User: What is the target?

Expert: It is a metal-dependent hydrolase from Enterococcus, possibly just one domain of it.

User: The target sequence is: MNIHYLGHSCVLIESQDTKILIDPFLSGNPLQTTDYSDLEVDFVALTHGHHDHVGDAVAIAKNNHCPIVASPELSRALGEEYDNFIPMGVGGTVQLKNLSMKATIAFHGSGFVNRKGEEVYGGFPTGYVIYDQEHHAYHAGDTALFSDMQLIGEEFPLDIAILPIGDHYTMGMDDAIRAEKYLKAKTILPVHYNTFPAIEIDLDVWKEKVTEAGFKTDVLAYNESIKLN

The starting design, a 78-residue minibinder, is: QVFEKLRKPLQDALSDFEKTRKTSKNKSLEAFLLYLEFIELYEAYRKNMSKKDKRAYKQFLRKVLEKYPDLGFEEYII

Predicted structure:
Amino acid sequence: MNIHYLGHSCVLIESQDTKILIDPFLSGNPLQTTDYSDLEVDFVALTHGHHDHVGDAVAIAKNNHCPIVASPELSRALGEEYDNFIPMGVGGTVQLKNLSMKATIAFHGSGFVNRKGEEVYGGFPTGYVIYDQEHHAYHAGDTALFSDMQLIGEEFPLDIAILPIGDHYTMGMDDAIRAEKYLKAKTILPVHYNTFPAIEIDLDVWKEKVTEAGFKTDVLAYNESIKLN
Amino acid sequence: QVFEKLRKPLQDALSDFEKTRKTSKNKSLEAFLLYLEFIELYEAYRKNMSKKDKRAYKQFLRKVLEKYPDLGFEEYII
Repeated sequence: MNIHYLGHSCVLIESQDTKILIDPFLSGNPLQTTDYSDLEVDFVALTHGHHDHVGDAVAIAKNNHCPIVASPELSRALGEEYDNFIPMGVGGTVQLKNLSMKATIAFHGSGFVNRKGEEVYGGFPTGYVIYDQEHHAYHAGDTALFSDMQLIGEEFPLDIAILPIGDHYTMGMDDAIRAEKYLKAKTILPVHYNTFPAIEIDLDVWKEKVTEAGFKTDVLAYNESIKLN
Repeated sequence: QVFEKLRKPLQDALSDFEKTRKTSKNKSLEAFLLYLEFIELYEAYRKNMSKKDKRAYKQFLRKVLEKYPDLGFEEYII
């Protein structure tokens, strides 16, 4: 299983011939210069309805003729622009070719603001566990720390936890480290930081805090990847 | 080269925003709608842009976000 970091919360998960693109905020990301025109994906998945996650999802799905995985409410909110969705709810599991995807709890919002400036109900925000028989990756989406992360860590032998650390709108560094104590992943991939002034952090401070807590982190630059063992 | 064609529409949109922002009751929403308009303009030219053109657009976007840190677009994005 390969994990490609495309910036902010955008991750491409690749296992065998299956490619799942999560939260593709690319055109609007001021730090991402790679164009999504060449992305070949089998699925797009959305954790929630905020624009820094929905991003280029419809355009990419159109280019690839592929489904968008999202809540039923967010699928309907995007329904004027696209018509190929796999709606799923918190706690449910879907099969995406050789990969399984389970929607988890996340404590955030999911309001979608349309082109008229109207907020549409986008359903519940989610995280996702993406897995096969060998590897398990947790993408938390945007969330606070919550105690039921212990249930996620008990159910899944996580190889990687993809966690927001930007603070302000999500959990910050200290809460993300506490989340890892519950999740017990082999490593943390930090996301959702430095894209905007309100979520600026110091990555050297992050690395020091993770090491002091006895955990591992893999900090990826934009367009870098990690292969799970 | 292609970015120079995009620069004028981007600047016109920014100028219109700067004029209407002074009297707006919801400045954060107008900033968010400007941000969406920048993305739409970028999408209209993107297929013909070189890597250099795309970097120039991103630098324009970053400079606008830095010049107006009080835009409040984050209120409608995050």

Where does it sit?

Expert: Mostly on target loops, including F25 to T33 and H50 to D52. Structures and outcomes alike come from computer predictions, with nothing measured in a lab.

User: Each trial mutates the best binder so far, the incumbent; the contact partners I name are target residues. Trial 1 makes K8P, F32L, R46K and I78L. K8 has no steady partner, F32 lies against H51 and V113, R46 salt-bridges D35, and I78 touches D52, Y169 and F196. Is it worth pursuing?

Expert: No, predicted binding is far worse, with no reliable placement. Proline may disrupt the binder's first helix, but no mutation is isolated.

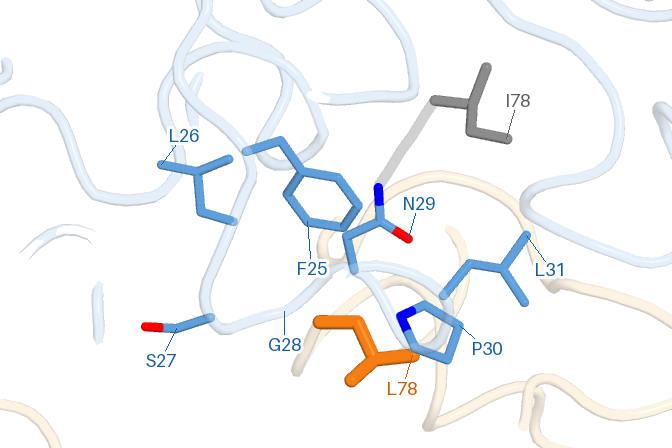
I78L overlaid on the earlier pose, with target F25 to L31; old side chains are gray, new ones orange and target residues blue. The close-ups each come from a single predicted structure, whose polar contacts are dashed; a bond that most other predictions lack is treated as absent in the text.

User: Trial 2 makes F32E, E43I, R62Q and I78T. Besides the F32 and I78 contacts, E43 hydrogen-bonds to S27 and Y36, and R62 grazes P30 and L31. Does the hold change?

Expert: Yes, the modelled hold is much weaker, and the position uncertain. Making two hydrophobic contact residues polar may contribute.

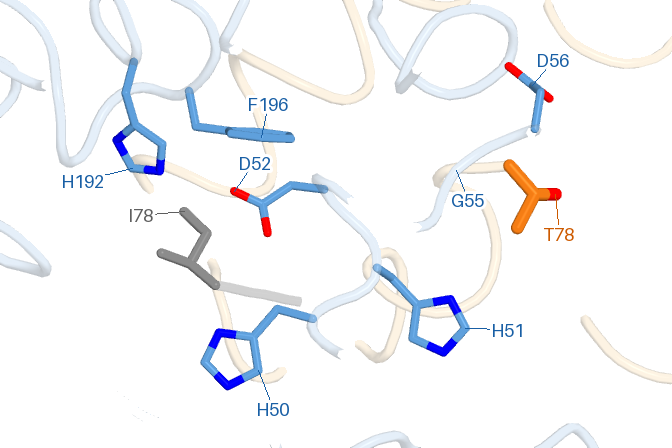
I78T overlaid on the earlier pose, with target H51, D52 and F196.

User: Trial 3 makes E40S, Y42H, K54H and E75W. E40 and K54 salt-bridge R115 and D35, Y42 meets S27, and E75 brushes Y169. True or false: this favors binding.

Expert: False; it is predicted to disfavor binding strongly. No clear pose emerges, perhaps because both charge pairs are lost.

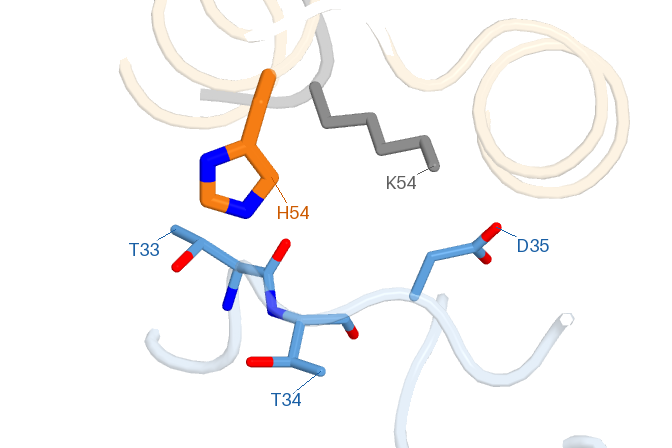
K54H overlaid on the earlier pose, with target T33 to D35.

User: Trial 4 makes F32W, K54S, Y57V and F73P. F32 and K54 sit as before, Y57 grazes S27, and F73 has no steady partner. Estimate the effect.

Expert: It likely impairs binding severely, leaving no dependable pose. Tryptophan could crowd the interface, or proline distort the binder's fourth helix.

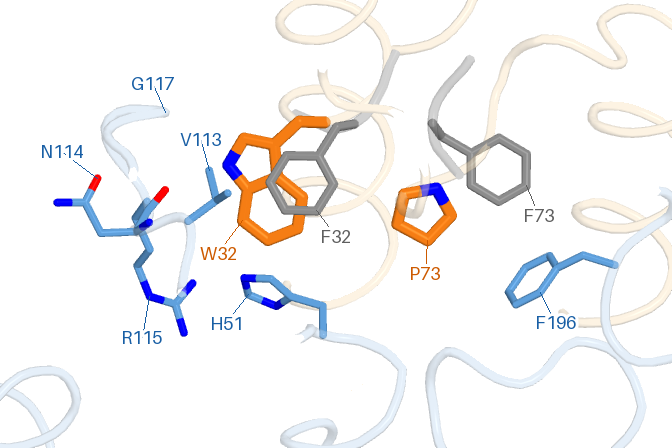
F73P and F32W overlaid on the earlier pose, with target H51, V113 and F196.

User: Trial 5 is R62K, where arginine lightly touches P30 and L31. How does affinity compare with the incumbent's?

Expert: Predicted affinity falls short. Lysine grazes only P30, and binder E43 and R46 lose contact with target Y36. Charge is preserved, so arginine's reach or shape may help seat the binder.

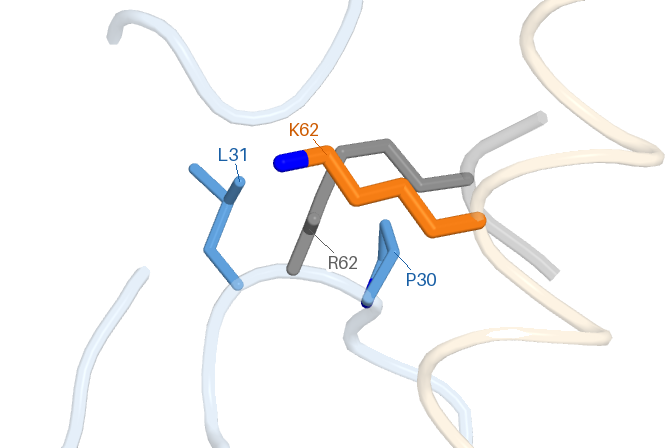
R62K with target P30 and L31.

User: Trial 6 is I77V. Isoleucine rests on D52 and shares a backbone hydrogen bond with H51. Is it worth pursuing?

Expert: No, it is predicted to bind worse. Valine's backbone bonds to both H51 and D52, but its packing against D52 is gone, suggesting that the longer side chain matters.

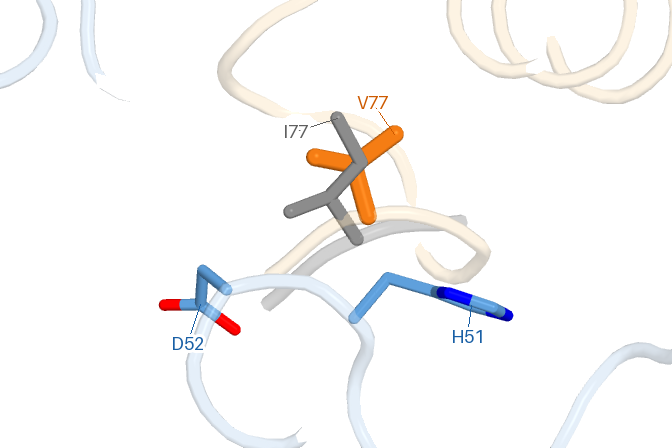
I77V with target H51 and D52.

User: Trial 7 is K54L, replacing the lysine paired with D35. Does the binder hold on differently?

Expert: Yes, its predicted hold drops sharply, and it has no settled position. This particular design may depend on that salt bridge, or leucine may fit poorly.

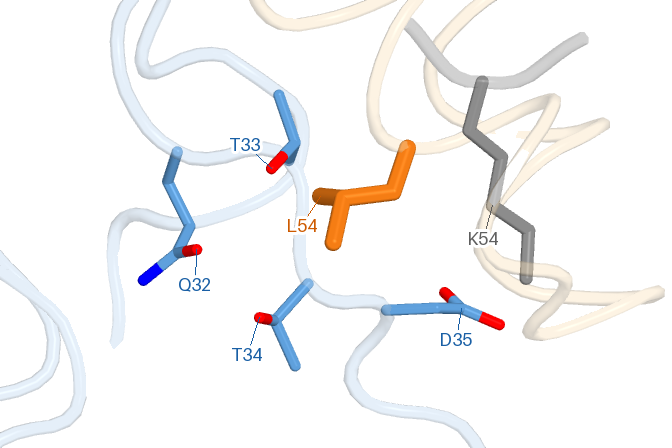
K54L overlaid on the earlier pose, with target Q32 to D35.

User: Trial 8 makes Y35F, E43R, R46V and K54I. Y35 lies against F25 and G28, hydrogen-bonding to the latter's backbone. E43 bonds to S27 and Y36 near the like-charged D56, while R46 and K54 pair with D35. True or false: this favors binding.

Expert: True, as predicted, and all four mutations enter the incumbent. Binder R43 salt-bridges target D56 and hydrogen-bonds to G55's backbone, though it is near the positive R115. Binder F35 keeps its packing without the hydroxyl, V46 touches target D35, and I54 touches target T33.

Turning repulsion into attraction plausibly helps, but the credit is shared. Both D35 salt bridges are dispensable in this combination, so their loss is not a general explanation for the earlier setbacks at position 54.

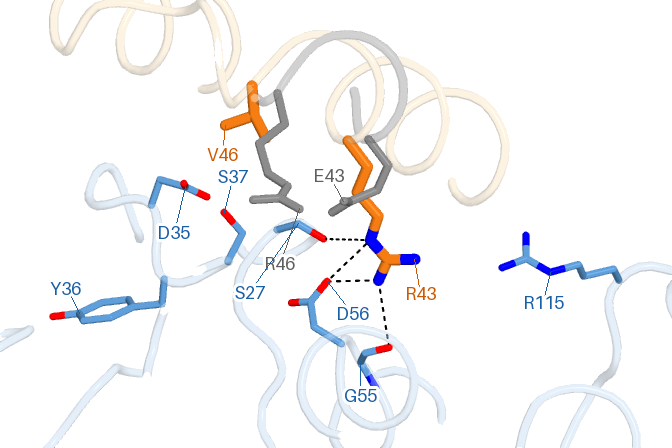
E43R and R46V with target D35, G55, D56 and R115.

User: Trial 9 is P69H, at a proline with no steady target contact. Estimate the effect.

Expert: It likely improves binding, and is carried forward. Histidine reaches target P197 and A198, and binder L61 gains contact with target G28. The ring probably covers extra nonpolar surface; removing proline may also relax the helix.

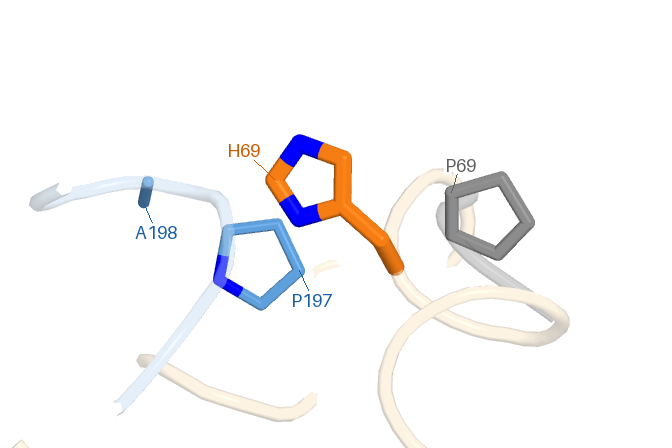
P69H with target P197 and A198.

User: Trial 10 is E75D, where glutamate brushes Y169. How does affinity compare?

Expert: The computed affinity closely matches the incumbent's, so E75 stays. Aspartate hydrogen-bonds to Y169, but that may merely replace bonds to water.

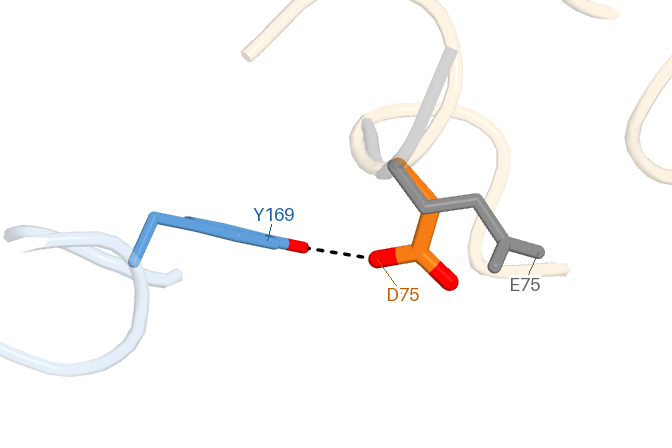
E75D with target Y169.

User: Trial 11 makes F32L, R55E, H69E and E74L. F32 touches H51 and V113, R55 meets T33, H69 covers P197 and A198, and E74 meets F196. Is it worth pursuing?

Expert: No, expected binding is far worse, without a trustworthy pose. Losing two contact rings may hurt, as may the added negative charge beside an acidic site.

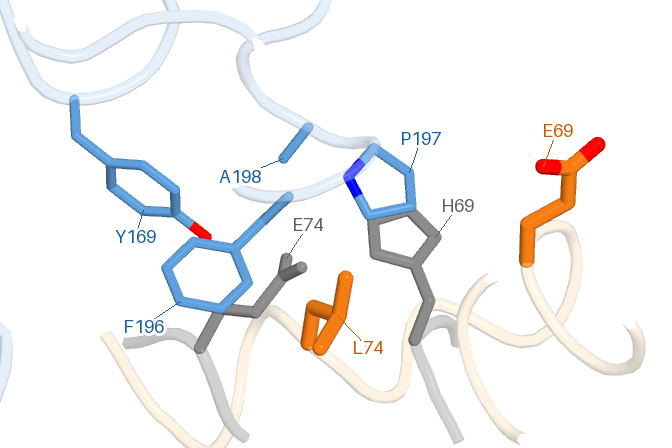
E74L and H69E with target Y169 and F196 to A198.

User: Trial 12 makes E40Q, K47Y, K58F and H69V. E40 and K47 salt-bridge R115 and D38, K58 hydrogen-bonds to the backbone of L26, S27, N29 and Q32, and H69 sits as before. Does the hold change?

Expert: Yes, it weakens greatly in the model, and placement becomes unclear. Phenylalanine cannot replace lysine's hydrogen bonds, though the lost salt bridges could matter too.

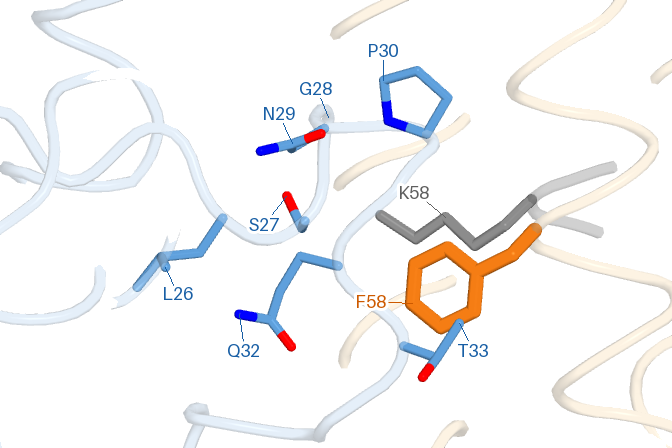
K58F with target L26 to P30, Q32 and T33.

User: Trial 13 makes Y42T, E74I, Y76N and I78N. Y42 touches S27, E74 touches F196, Y76 touches V113, and I78 nestles against D52, Y169 and F196. True or false: this favors binding.

Expert: False; predicted binding is much poorer, with no convincing pose. Replacing two tyrosines and an isoleucine with small polar residues probably sacrifices packing.

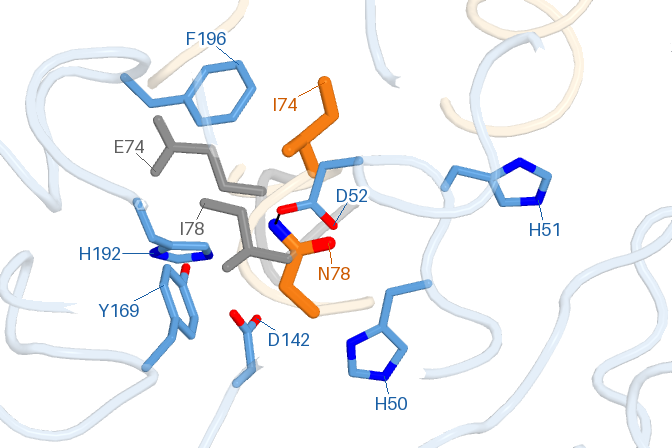
I78N and E74I with target D52, Y169 and F196.

User: Trial 14 makes K58W, L65F, I77M and I78R. K58 bonds to the loop backbone, L65 touches P30 and F196, and both isoleucines contact D52 and F196. Estimate the effect.

Expert: It likely impairs binding heavily, and no stable placement appears. Bulkier or longer side chains may not fit, and the lysine's hydrogen bonds again go.

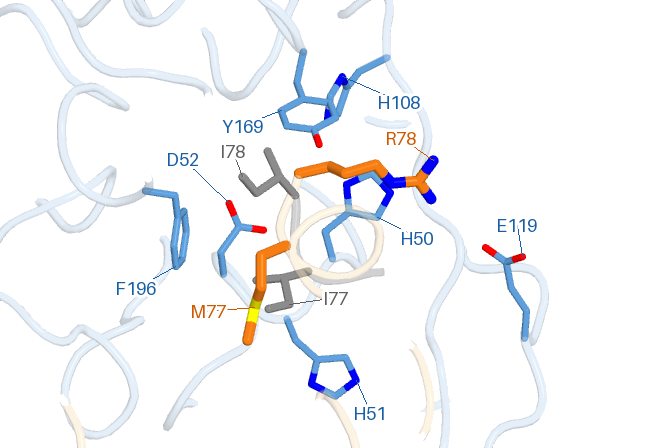
I78R and I77M with target D52, Y169 and F196.

User: Trial 15 makes F35H, R43W, R62D and I77L. F35 lies against F25 and G28, R43 pairs with D56, R62 rests on P30 and L31, and I77 on D52 and F196. How does affinity compare?

Expert: The prediction falls far short, with the position unresolved. Losing the D56 pairing is one candidate cause among several.

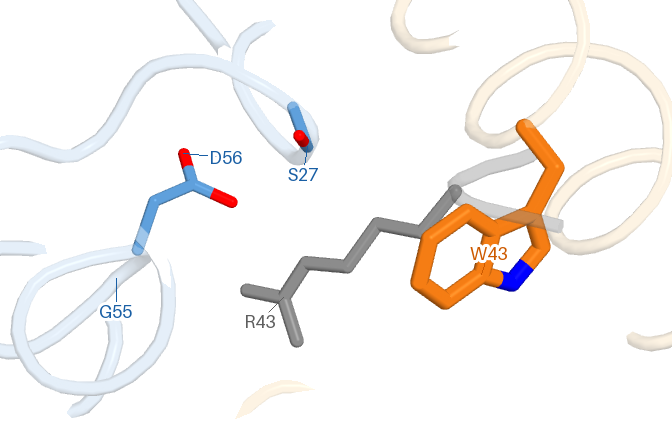
R43W overlaid on the earlier pose, with target S27, G55 and D56.

User: Trial 16 is F35H alone, changing the ring against F25 and G28. Is it worth pursuing?

Expert: No, modelled binding is far worse, again without a reliable pose. Tyrosine and phenylalanine both fit here, so histidine is probably too small or polar. This mutation could suffice to explain trial 15.

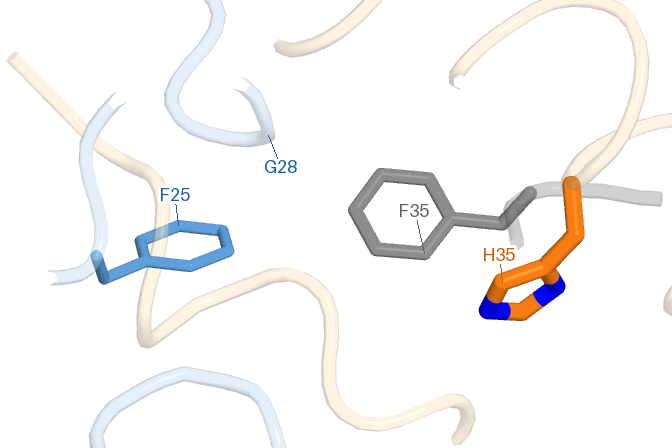
F35H overlaid on the earlier pose, with target F25 and G28.

User: Which design is best overall?

Expert: The trial 9 design, carrying Y35F, E43R, R46V, K54I and P69H. It is predicted to bind far better than the start, with a confidently modelled interface.

Its sequence is: QVFEKLRKPLQDALSDFEKTRKTSKNKSLEAFLLFLEFIELYRAYVKNMSKKDIRAYKQFLRKVLEKYHDLGFEEYII

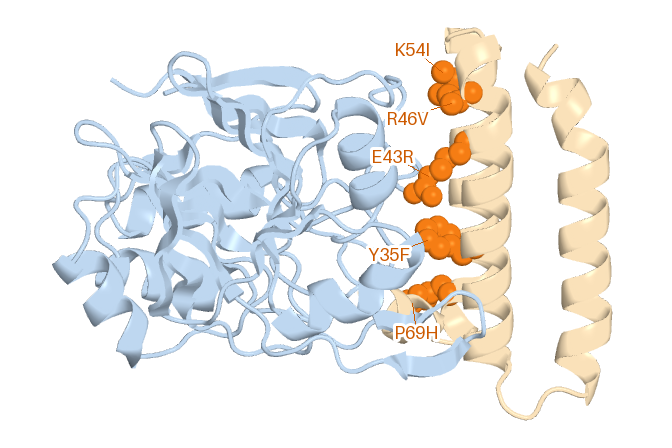
The final complex, with the target pale blue, the binder pale orange and side chains differing from the start as orange spheres.

User: What does this target want from a binder?

Expert: Judging by single mutations, the predictions favor a six-membered aromatic ring at binder position 35 against target F25 and G28, and histidine over proline at 69 beside target P197 and A198. They also prefer arginine to lysine at 62, and isoleucine to valine at 77.

From combined mutations, they more tentatively favor binder R43 facing target D56, accompanied by V46 and I54. Binder F32 and I78 supply hydrophobic packing, K58 bonds to the target's loop backbone, and E40 and K47 pair with target R115 and D38, though none was varied alone.

The predictions argue against histidine at 35, leucine at 54 in the starting design, and replacing several of these packing and charged anchors together. An added hydrogen bond, as with E75D, need not improve predicted binding.